The target is a BolA family transcriptional regulator from Halomicrobium, or possibly one domain of it: MDTDEIERLIEAGIDGADATVTISHGTAEDDHYAARVVAPAFEGESLVDRHQRVYDALDGHMTTDIHAIEIETYTPGEAD

The starting antibody Fv, numbered sequentially along each chain, is: VH: EVQLQESGTELVKPGASVKISCKASGYNFNYYHMHWVKQRPEQGLEWIGYIYPGSSKIKYNEKFKVKATLTADQSSSTAYMQLNSLTSEDSAVYFCKRGVSKGNADDYWGQGTTLTVSS VL: DIELTQSPSSLSASLGGKVTITCKASQDIYDIVGWYQHKPGKGPRLLIHYSDSLLPGIPSRFRGSGSGRDYSFSISNLEGGDIATYYCLQAFGLFTFGGGTKLEIK

The two are predicted to dock like this:
């Protein structure tokens, strides 16, 4: 899956989200990604709940199109 | 209430540059993507790109990567699009719009900026 | 790049009738499709997002459907106020508008 497409899935599924997705290890055919997600929707949420929002936005693509994704989540204030 | 106020109509010469502004109010400018869209009668609507003002992350339609430069000023809540090396093909109405998501489909557009490139 | 082929490019129909517009994507776009109405002198107006979800205030005679690569938009009980150009937009792989469909009502 293209990194732009993963970014769009996250941004479409979470209000006010900005996602930056890169290939985290190896090549694109390994389907290992890293995502940095900034959203005001994360305010007051635990890291577990924030990560669940990201996984929910990627629903249907995990295990088929995305083998692994490393997730970092921030509110806008946390991201500077 | 959310408002996107664009700069006024521009008449410019071929080869010049122009900078179109979009001033946002009624929401936190830094939290949402700002998109730019080109409208011509014969070619319809074309997506130019977006900027995320919070980090200045930018994505372009490949067609516009050289033509357009997107910037944002957080302190004035204003997005900008500069168009370079103008030709008659750049004559169009240009809209800014705030991005939407599945959970927030609120559709906010600027009023449009008409650019006329004539010799 | 995701291509989006909108058909037809123009339509002519009668008041009270029904029209259907289609968009075909070059790959799956997972229902991340919007439908816009654009009238001269006005900004575009989003009618439907995520393939079939009507925006607040949009009459139910506007409908969207589809999945995968194939998406449809219809207008029933056509009114004079429906004269416009209609566009699909895919927002899965960046953003691409369809070519547009000019609707005339006879």
């Amino acid at each position: 899956m293209d990194t732009d497409e993963i970014e769009r899935l996250i941004e479409a599924g979470i209000d006010g989200a900005d996602a930056t997705v890169t290939i985290s290890h190896g090549t694109a055919e390994d389907d290992h990604y890293a995502a940095r997600v900034v959203a005001p929707a994360f305010e007051g949420e635990s890291l577990v709940d924030r990560h669940q929002r990201v996984y929910d936005a990627l629903d249907g693509h995990m295990t088929t199109d995305i083998h692994a994704i490393e997730i970092e989540t921030y509110t806008p204030g946390e991201a500077d | 209430e959310v408002q996107l106020q664009e700069s006024g109509t521009e008449l410019v010469k071929p080869g010049a540059s122009v900078k179109i502004s979009c001033k946002a109010s009624g929401y936190n400018f830094n939290y949402y993507h700002m998109h730019w869209v080109k409208q011509r009668p014969e070619q319809g609507l074309e997506w130019i790109g977006y900027i995320y003002p919070g980090s200045s992350k930018i994505k372009y339609n490949e067609k516009f990567k050289v033509k357009a430069t997107l910037t944002a000023d957080q302190s004035s809540s204003t997005a900008y699009m500069q168009l370079n090396s103008l030709t008659s093909e750049d004559s169009a109405v240009y809209f800014c719009k705030r991005g939407v998501s599945k959970g927030n489909a609120d559709d906010y557009w600027g009023q449009g900026t008409t650019l006329t490139v004539s010799s | 790049d995701i291509e989006l082929t909108q058909s037809p490019s123009s339509l002519s129909a009668s008041l009270g009738g029904k029209v259907t517009i289609t968009c075909k994507a070059s790959q799956d776009i997972y229902d991340i499709v919007g439908w816009y109405q654009h009238k001269p002198g006005k900004g575009p107006r989003l009618l439907i997002h995520y393939s079939d979800s009507l925006l607040p205030g949009i009459p139910s005679r506007f409908r969207g459907s589809g999945s995968g690569r194939d998406y449809s938009f219809s207008i029933s009980n056509l009114e004079g106020g429906d004269i416009a150009t209609y566009y699909c937009l895919q927002a899965f792989g960046l953003f691409t508008f369809g070519g547009g469909t000019k609707l005339e009502i006879k």

All structures and outcomes here are computed, with each effect judged at a predicted interface rather than measured.

What does light-chain A91E, in CDR-L3, do to the starting design? The variant is more likely to bind, by the model, and becomes the current lead. Both Ala91 and Glu91 hydrogen-bond through their backbone to the target's helical Arg8. A negative charge near that arginine could be favorable, but no salt bridge appears, so the contacts leave the gain unexplained.

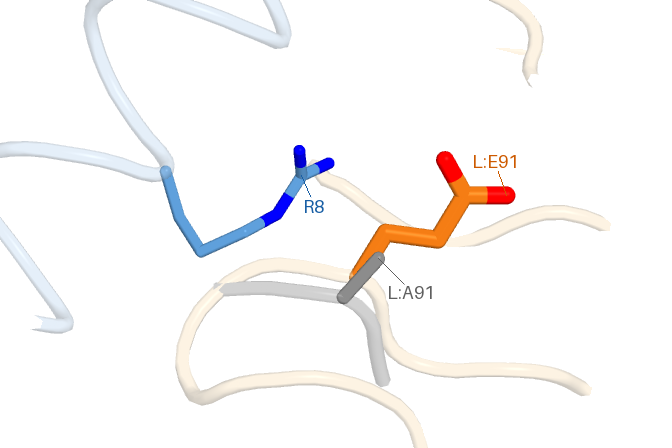
Light-chain A91E beside target Arg8, with the old side chain gray, the new one orange and target residues blue. Each close-up shows one of several predicted models, with close polar atoms joined by dashes; only those that persist from model to model count as bonds in the text.

How does the current lead respond to light-chain F95W? Binding becomes far less likely in the model, and the change is dropped. Phe95 in CDR-L3 rests against target Arg8, whereas with tryptophan the antibody cannot be placed reliably. The larger ring may not fit the space beside the helix.

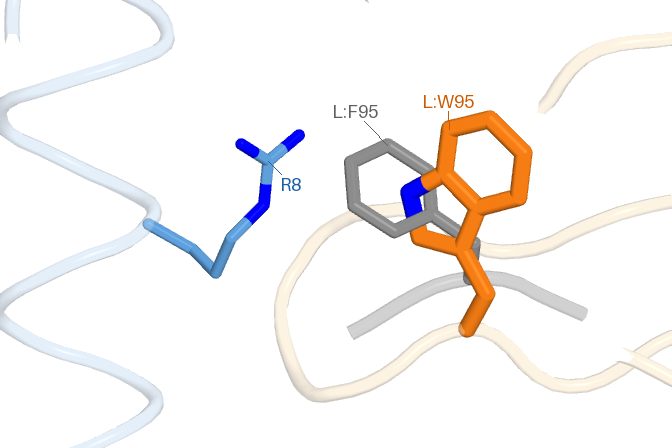
Light-chain F95W beside target Arg8.

What follows from heavy-chain S55N/N104S with light-chain E91M? The model finds binding about as likely as before, so the current lead stays. Heavy-chain position 55 loses its faint touch on target Asp18, and position 104 gives up its hydrogen bond to target Asp15. Light-chain Met91 lacks the backbone bond to target Arg8 and only grazes Ala12. As the antibody shifts, heavy-chain His33 leaves target Glu11 and bonds to Asp15, which may offset the losses.

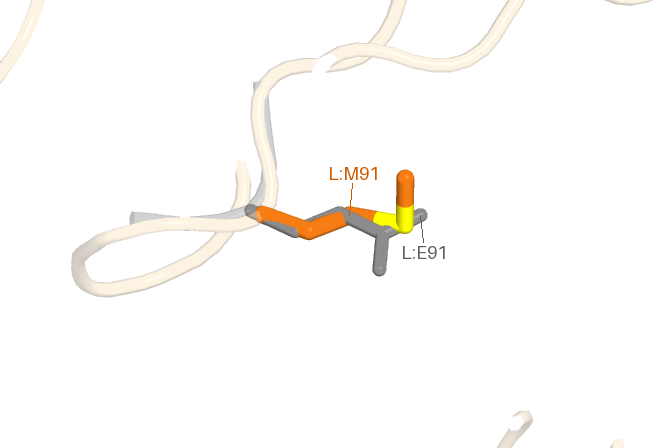
Light-chain E91M, with the old binder laid onto the new pose and no target residue near enough to draw.

How does heavy-chain Y50L/S101Y/N104H fare? This variant is far less likely to bind, by the model, and is set aside. In the current lead, Tyr50 brushes target Glu11, while in CDR-H3 Ser101 sits against target Ala12 and Asn104 bonds to Asp15. The variant has no dependable placement. Larger rings may crowd CDR-H3 where the target's helix ends, though no single change can be blamed.

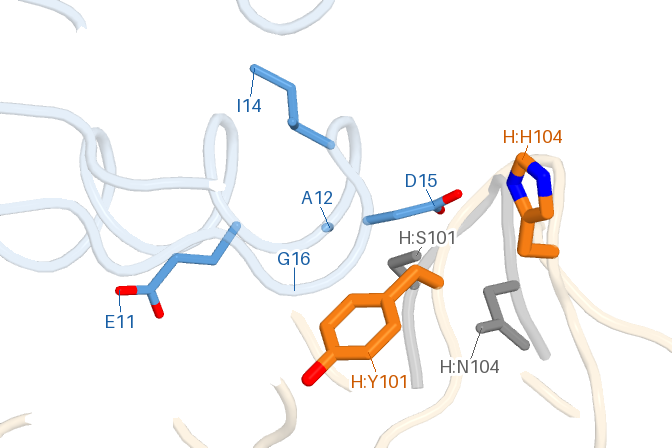
Heavy-chain S101Y/N104H near target Glu11, Ala12, Ile14, Asp15 and Gly16.

What happens with heavy-chain K102G and light-chain Y30P/L94Y? The modelled likelihood of binding falls sharply, and none is kept. Heavy-chain Lys102 makes a backbone-to-backbone hydrogen bond with target Ala12, light-chain Tyr30 lies against target His61, and light-chain Leu94 skims target Arg8. After the changes, the model settles on no clear complex. Glycine may loosen CDR-H3, and proline removes an aromatic surface while constraining CDR-L1, but their effects cannot be separated.

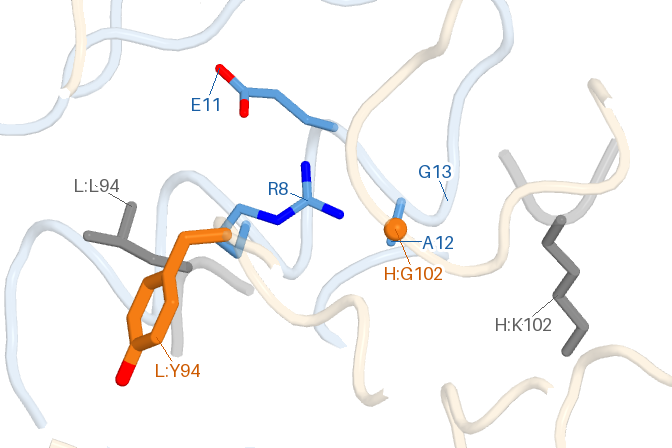
Heavy-chain K102G and light-chain L94Y, laid onto the earlier pose near target Arg8, Glu11, Ala12 and Gly13.

What is the effect of heavy-chain S55N/G103Y? By the model, the variant is less likely to bind, so the current lead stands. Asn55 turns a marginal contact with target Asp18 into a hydrogen bond, and Tyr103 reaches target Gly13, where the glycine had no steady partner. However, heavy-chain Tyr32 loses target Gly16 and light-chain Ile32 loses target Ala12. The added contacts may come at the cost of the neighboring fit.

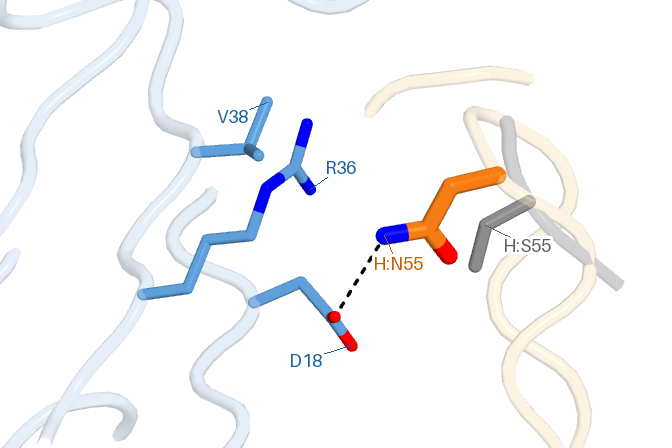
Heavy-chain S55N near target Asp18, Arg36 and Val38.

Where does heavy-chain K57Y with light-chain F95L leave the design? It is far less likely to bind in the model, and both changes are discarded. Lys57 in CDR-H2 forms salt bridges with target Glu7, Glu11 and Asp18 and bonds to the Ala19 backbone. Tyrosine cannot supply that charge, and leucine removes the ring lying against target Arg8. Either loss could explain why no trustworthy arrangement emerges.

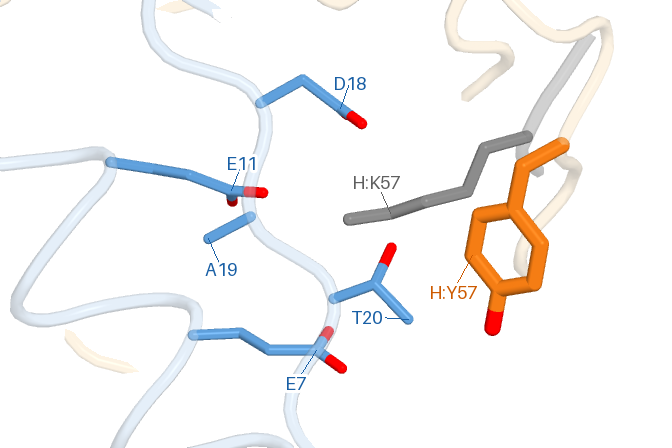
Heavy-chain K57Y, laid onto the earlier pose near target Glu7, Glu11, Asp18, Ala19 and Thr20.

What does heavy-chain G54W do in CDR-H2? The modelled chance of binding is essentially unchanged, and the current lead is retained. Gly54 has no steady contact, while tryptophan reaches target Pro76, a good partner for an aromatic ring. The antibody shifts, and heavy-chain His33 trades target Glu11 and Asp18 for Asp15 and Gly16. Gains and losses appear to cancel.

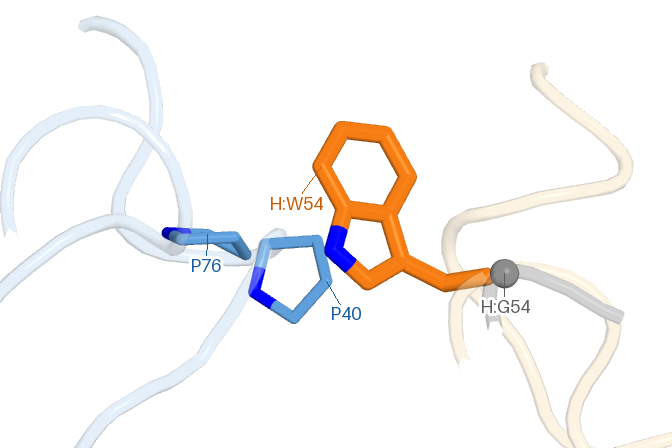
Heavy-chain G54W near target Pro40 and Pro76, with the old binder laid onto the new pose.

How does the design take light-chain Y30F/I32L/F92W? The model rates it less likely to bind, and the changes are not kept. Phe30 preserves the contact with target His61, but Leu32 only grazes target Ala12, which isoleucine sat against. Trp92 retains phenylalanine's contacts with target Glu5 and Leu9, adds Met1 and His61, and hydrogen-bonds to Glu5. A broader footprint need not be a better one, and these contacts do not clearly explain the decline.

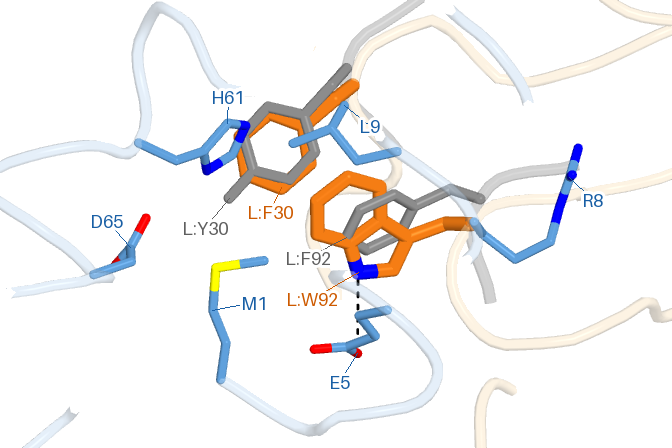
Light-chain Y30F/F92W near target Met1, Glu5, Arg8, Leu9, His61 and Asp65.

What comes of heavy-chain H33R, in CDR-H1? Binding is far less likely, by the model, so the current lead keeps histidine. His33 lies against target Glu11 and hydrogen-bonds to Asp18. Arginine instead forms a salt bridge with Glu11 and bonds to the target's Ala17 backbone. Meanwhile, heavy-chain Lys57 loses its hold on target Glu7 and Ala19 and its close fit against Asp18. With these neighboring residues, the new charge may unsettle an existing network.

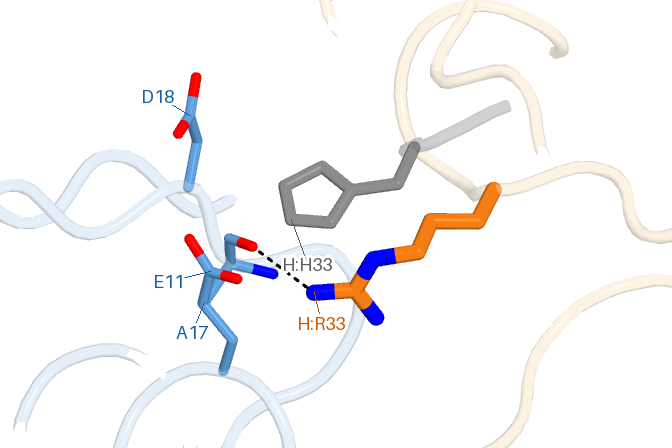
Heavy-chain H33R near target Glu11, Ala17 and Asp18.

And what of heavy-chain H33K? This variant is less likely to bind in the model, though the drop is smaller than with arginine, and it is also set aside. Lys33 bridges to target Glu11 but lacks histidine's bond to Asp18. Heavy-chain Lys57 and Lys59 lose their salt bridges to target Glu7 and Asp4, respectively. Again, a new charge pair seems not to repay what is disturbed around it.

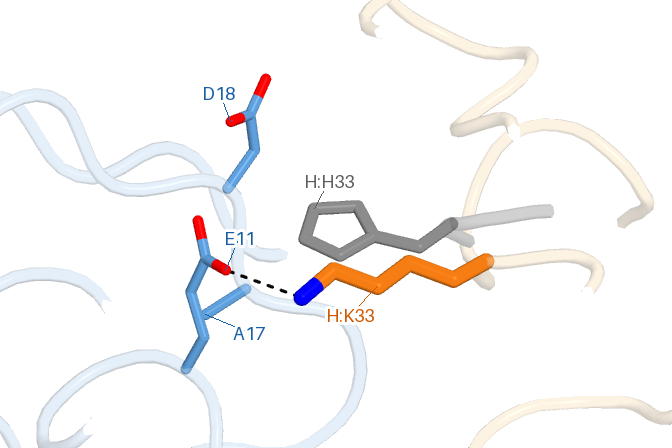
Heavy-chain H33K near target Glu11, Ala17 and Asp18.

What does light-chain F92D bring? The model makes binding far less likely, and Phe92 stays. Its ring covers target Glu5 and Leu9 on the helix, whereas the aspartate variant has no reliable docked position. Aspartate probably fails to cover the leucine and may also repel the glutamate.

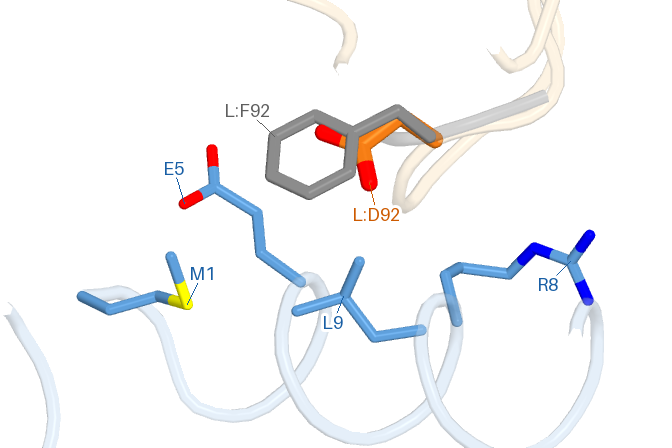
Light-chain F92D, laid onto the earlier pose near target Met1, Glu5, Arg8 and Leu9.

What happens when heavy-chain H33R/Y52L/G54W are made together? The variant is more likely to bind, by the model, and becomes the current lead. In a shifted pose, Arg33 lies against target Glu11 and bonds to the backbones of Glu11 and Ala17. Leu52 sits against target Gly16, whereas tyrosine met Asp18. Trp54 now covers target Asp18, Val38, Pro40 and Pro76 and bonds to the Gly16 backbone. Heavy-chain Ser101 also gains target Ile14 and Asp15, although Lys57 loses target Glu7.

Alone, H33R was strongly unfavorable and G54W neutral. The smaller leucine may make room for both, but Y52L is never tested alone, so the gain belongs to the combination.

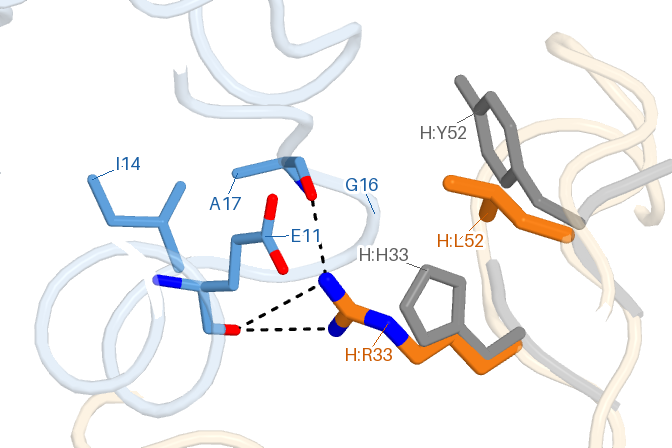
Heavy-chain H33R/Y52L near target Glu11, Ile14, Gly16 and Ala17, with the old binder laid onto the new pose.

How do heavy-chain R33K/S101I and light-chain Y50P affect the current lead? Together they make binding far less likely in the model and are rejected. Lys33 only brushes target Glu11, without arginine's bonds to the target backbone. Ile101 touches target Gly13 and Asp15 but cannot replace serine's hydrogen bond to Asp15. Light-chain Pro50 loses tyrosine's bond to the target's Ala12 backbone. Each change removes hydrogen bonding around the end of the helix, a plausible shared cause.

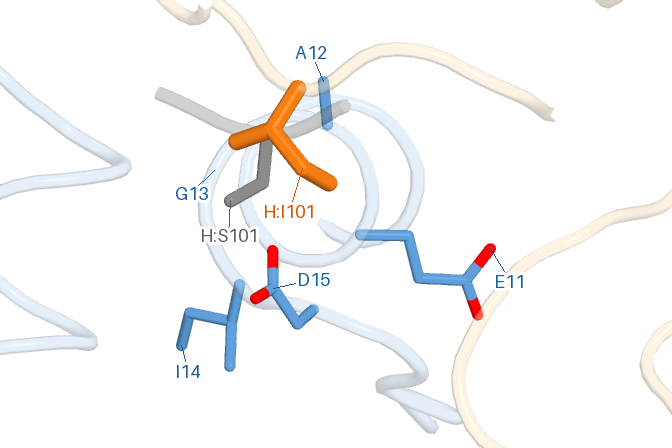
Heavy-chain S101I near target Glu11, Ala12, Gly13, Ile14 and Asp15.

What results from light-chain I32V/L55A? The model judges this variant more likely to bind, and it takes over as the current lead. Ile32 in CDR-L1 sits against target Ala12, while the shorter valine lightly touches Leu9 and Ala12. Position 55 in CDR-L2 has no steady target contact before or after. Smaller side chains may let the loops settle, but the contacts offer no clear explanation, and neither change is isolated.

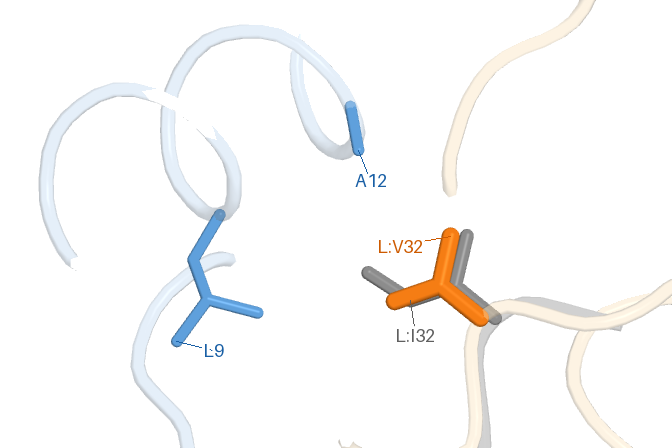
Light-chain I32V near target Leu9 and Ala12.

What does heavy-chain K102V do? By the model, binding is less likely, so lysine is retained. Valine keeps the backbone bond to target Ala12 and the contact with Gly13, but loses lysine's hydrogen bond to the target's Asp56 backbone. Light-chain Tyr50 also loses its bond to target Ala12. Lysine's reach and polar tip therefore seem to matter.

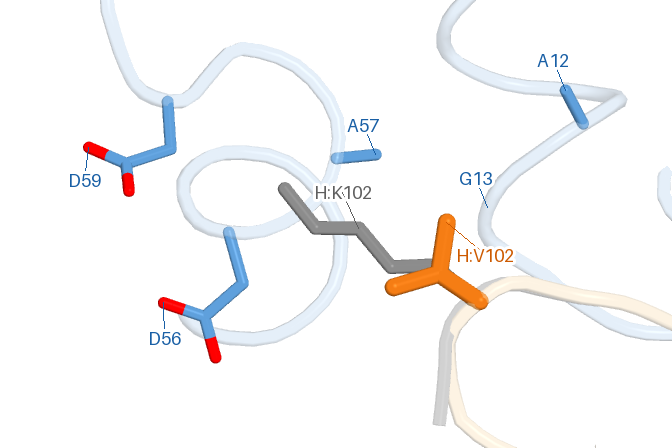
Heavy-chain K102V near target Ala12, Gly13, Asp56, Ala57 and Asp59.

How does light-chain Q27E turn out? The variant is about as likely to bind, by the model, and the current lead is unchanged. Gln27 in CDR-L1 only skims target Glu5, and glutamate places a like charge nearby. Any repulsion seems to cost little, perhaps because this edge of the interface is open to water.

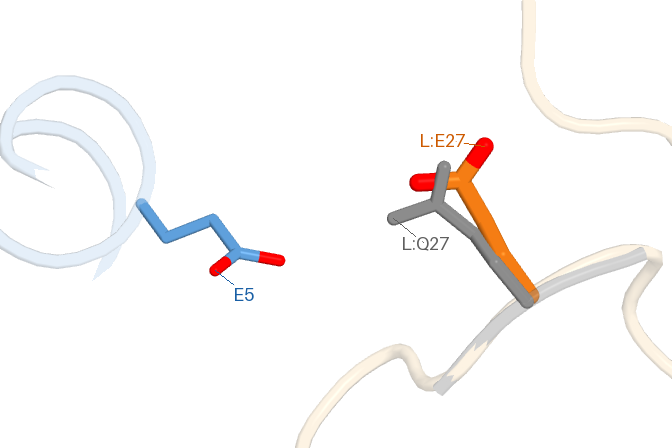
Light-chain Q27E beside target Glu5.

The best design carries heavy-chain H33R/Y52L/G54W and light-chain I32V/L55A/A91E. By the model, it is far more likely to bind than the starting design, and its interface is predicted with confidence.

Its sequence is: VH: EVQLQESGTELVKPGASVKISCKASGYNFNYYRMHWVKQRPEQGLEWIGYILPWSSKIKYNEKFKVKATLTADQSSSTAYMQLNSLTSEDSAVYFCKRGVSKGNADDYWGQGTTLTVSS VL: DIELTQSPSSLSASLGGKVTITCKASQDIYDVVGWYQHKPGKGPRLLIHYSDSLAPGIPSRFRGSGSGRDYSFSISNLEGGDIATYYCLQEFGLFTFGGGTKLEIK

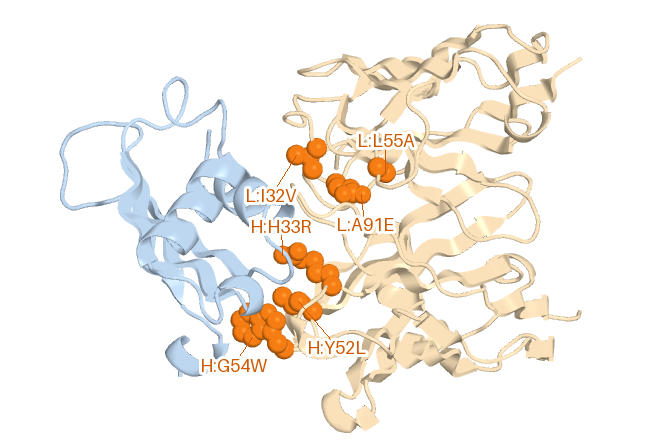
The final complex, with the target pale blue, the binder pale orange and side chains that differ from the start shown as orange spheres.

The predictions favor a binder that grips the target's helix and following loop, from Glu5 to Asp18. In the heavy chain, they favor Arg33, Leu52 and Trp54 as a set, with arginine bonding to the target backbone and tryptophan covering target Val38, Pro40 and Pro76. Heavy-chain Lys57 supplies positive charge for target Glu11 and Asp18, the small polar Ser101 and Asn104 bond to target Asp15, and the long Lys102 reaches target Asp56.

In the light chain, the predictions favor phenylalanine at 92 and 95 along the helix, Tyr30 against target His61 and Tyr50 bonding to the target's Ala12 backbone. Glu91 and the Val32/Ala55 pair are also preferred, for less clear reasons. The model argues against aspartate at light-chain 92, tryptophan at light-chain 95, valine at heavy-chain 102, and a positive charge at heavy-chain 33 without the accompanying CDR-H2 changes.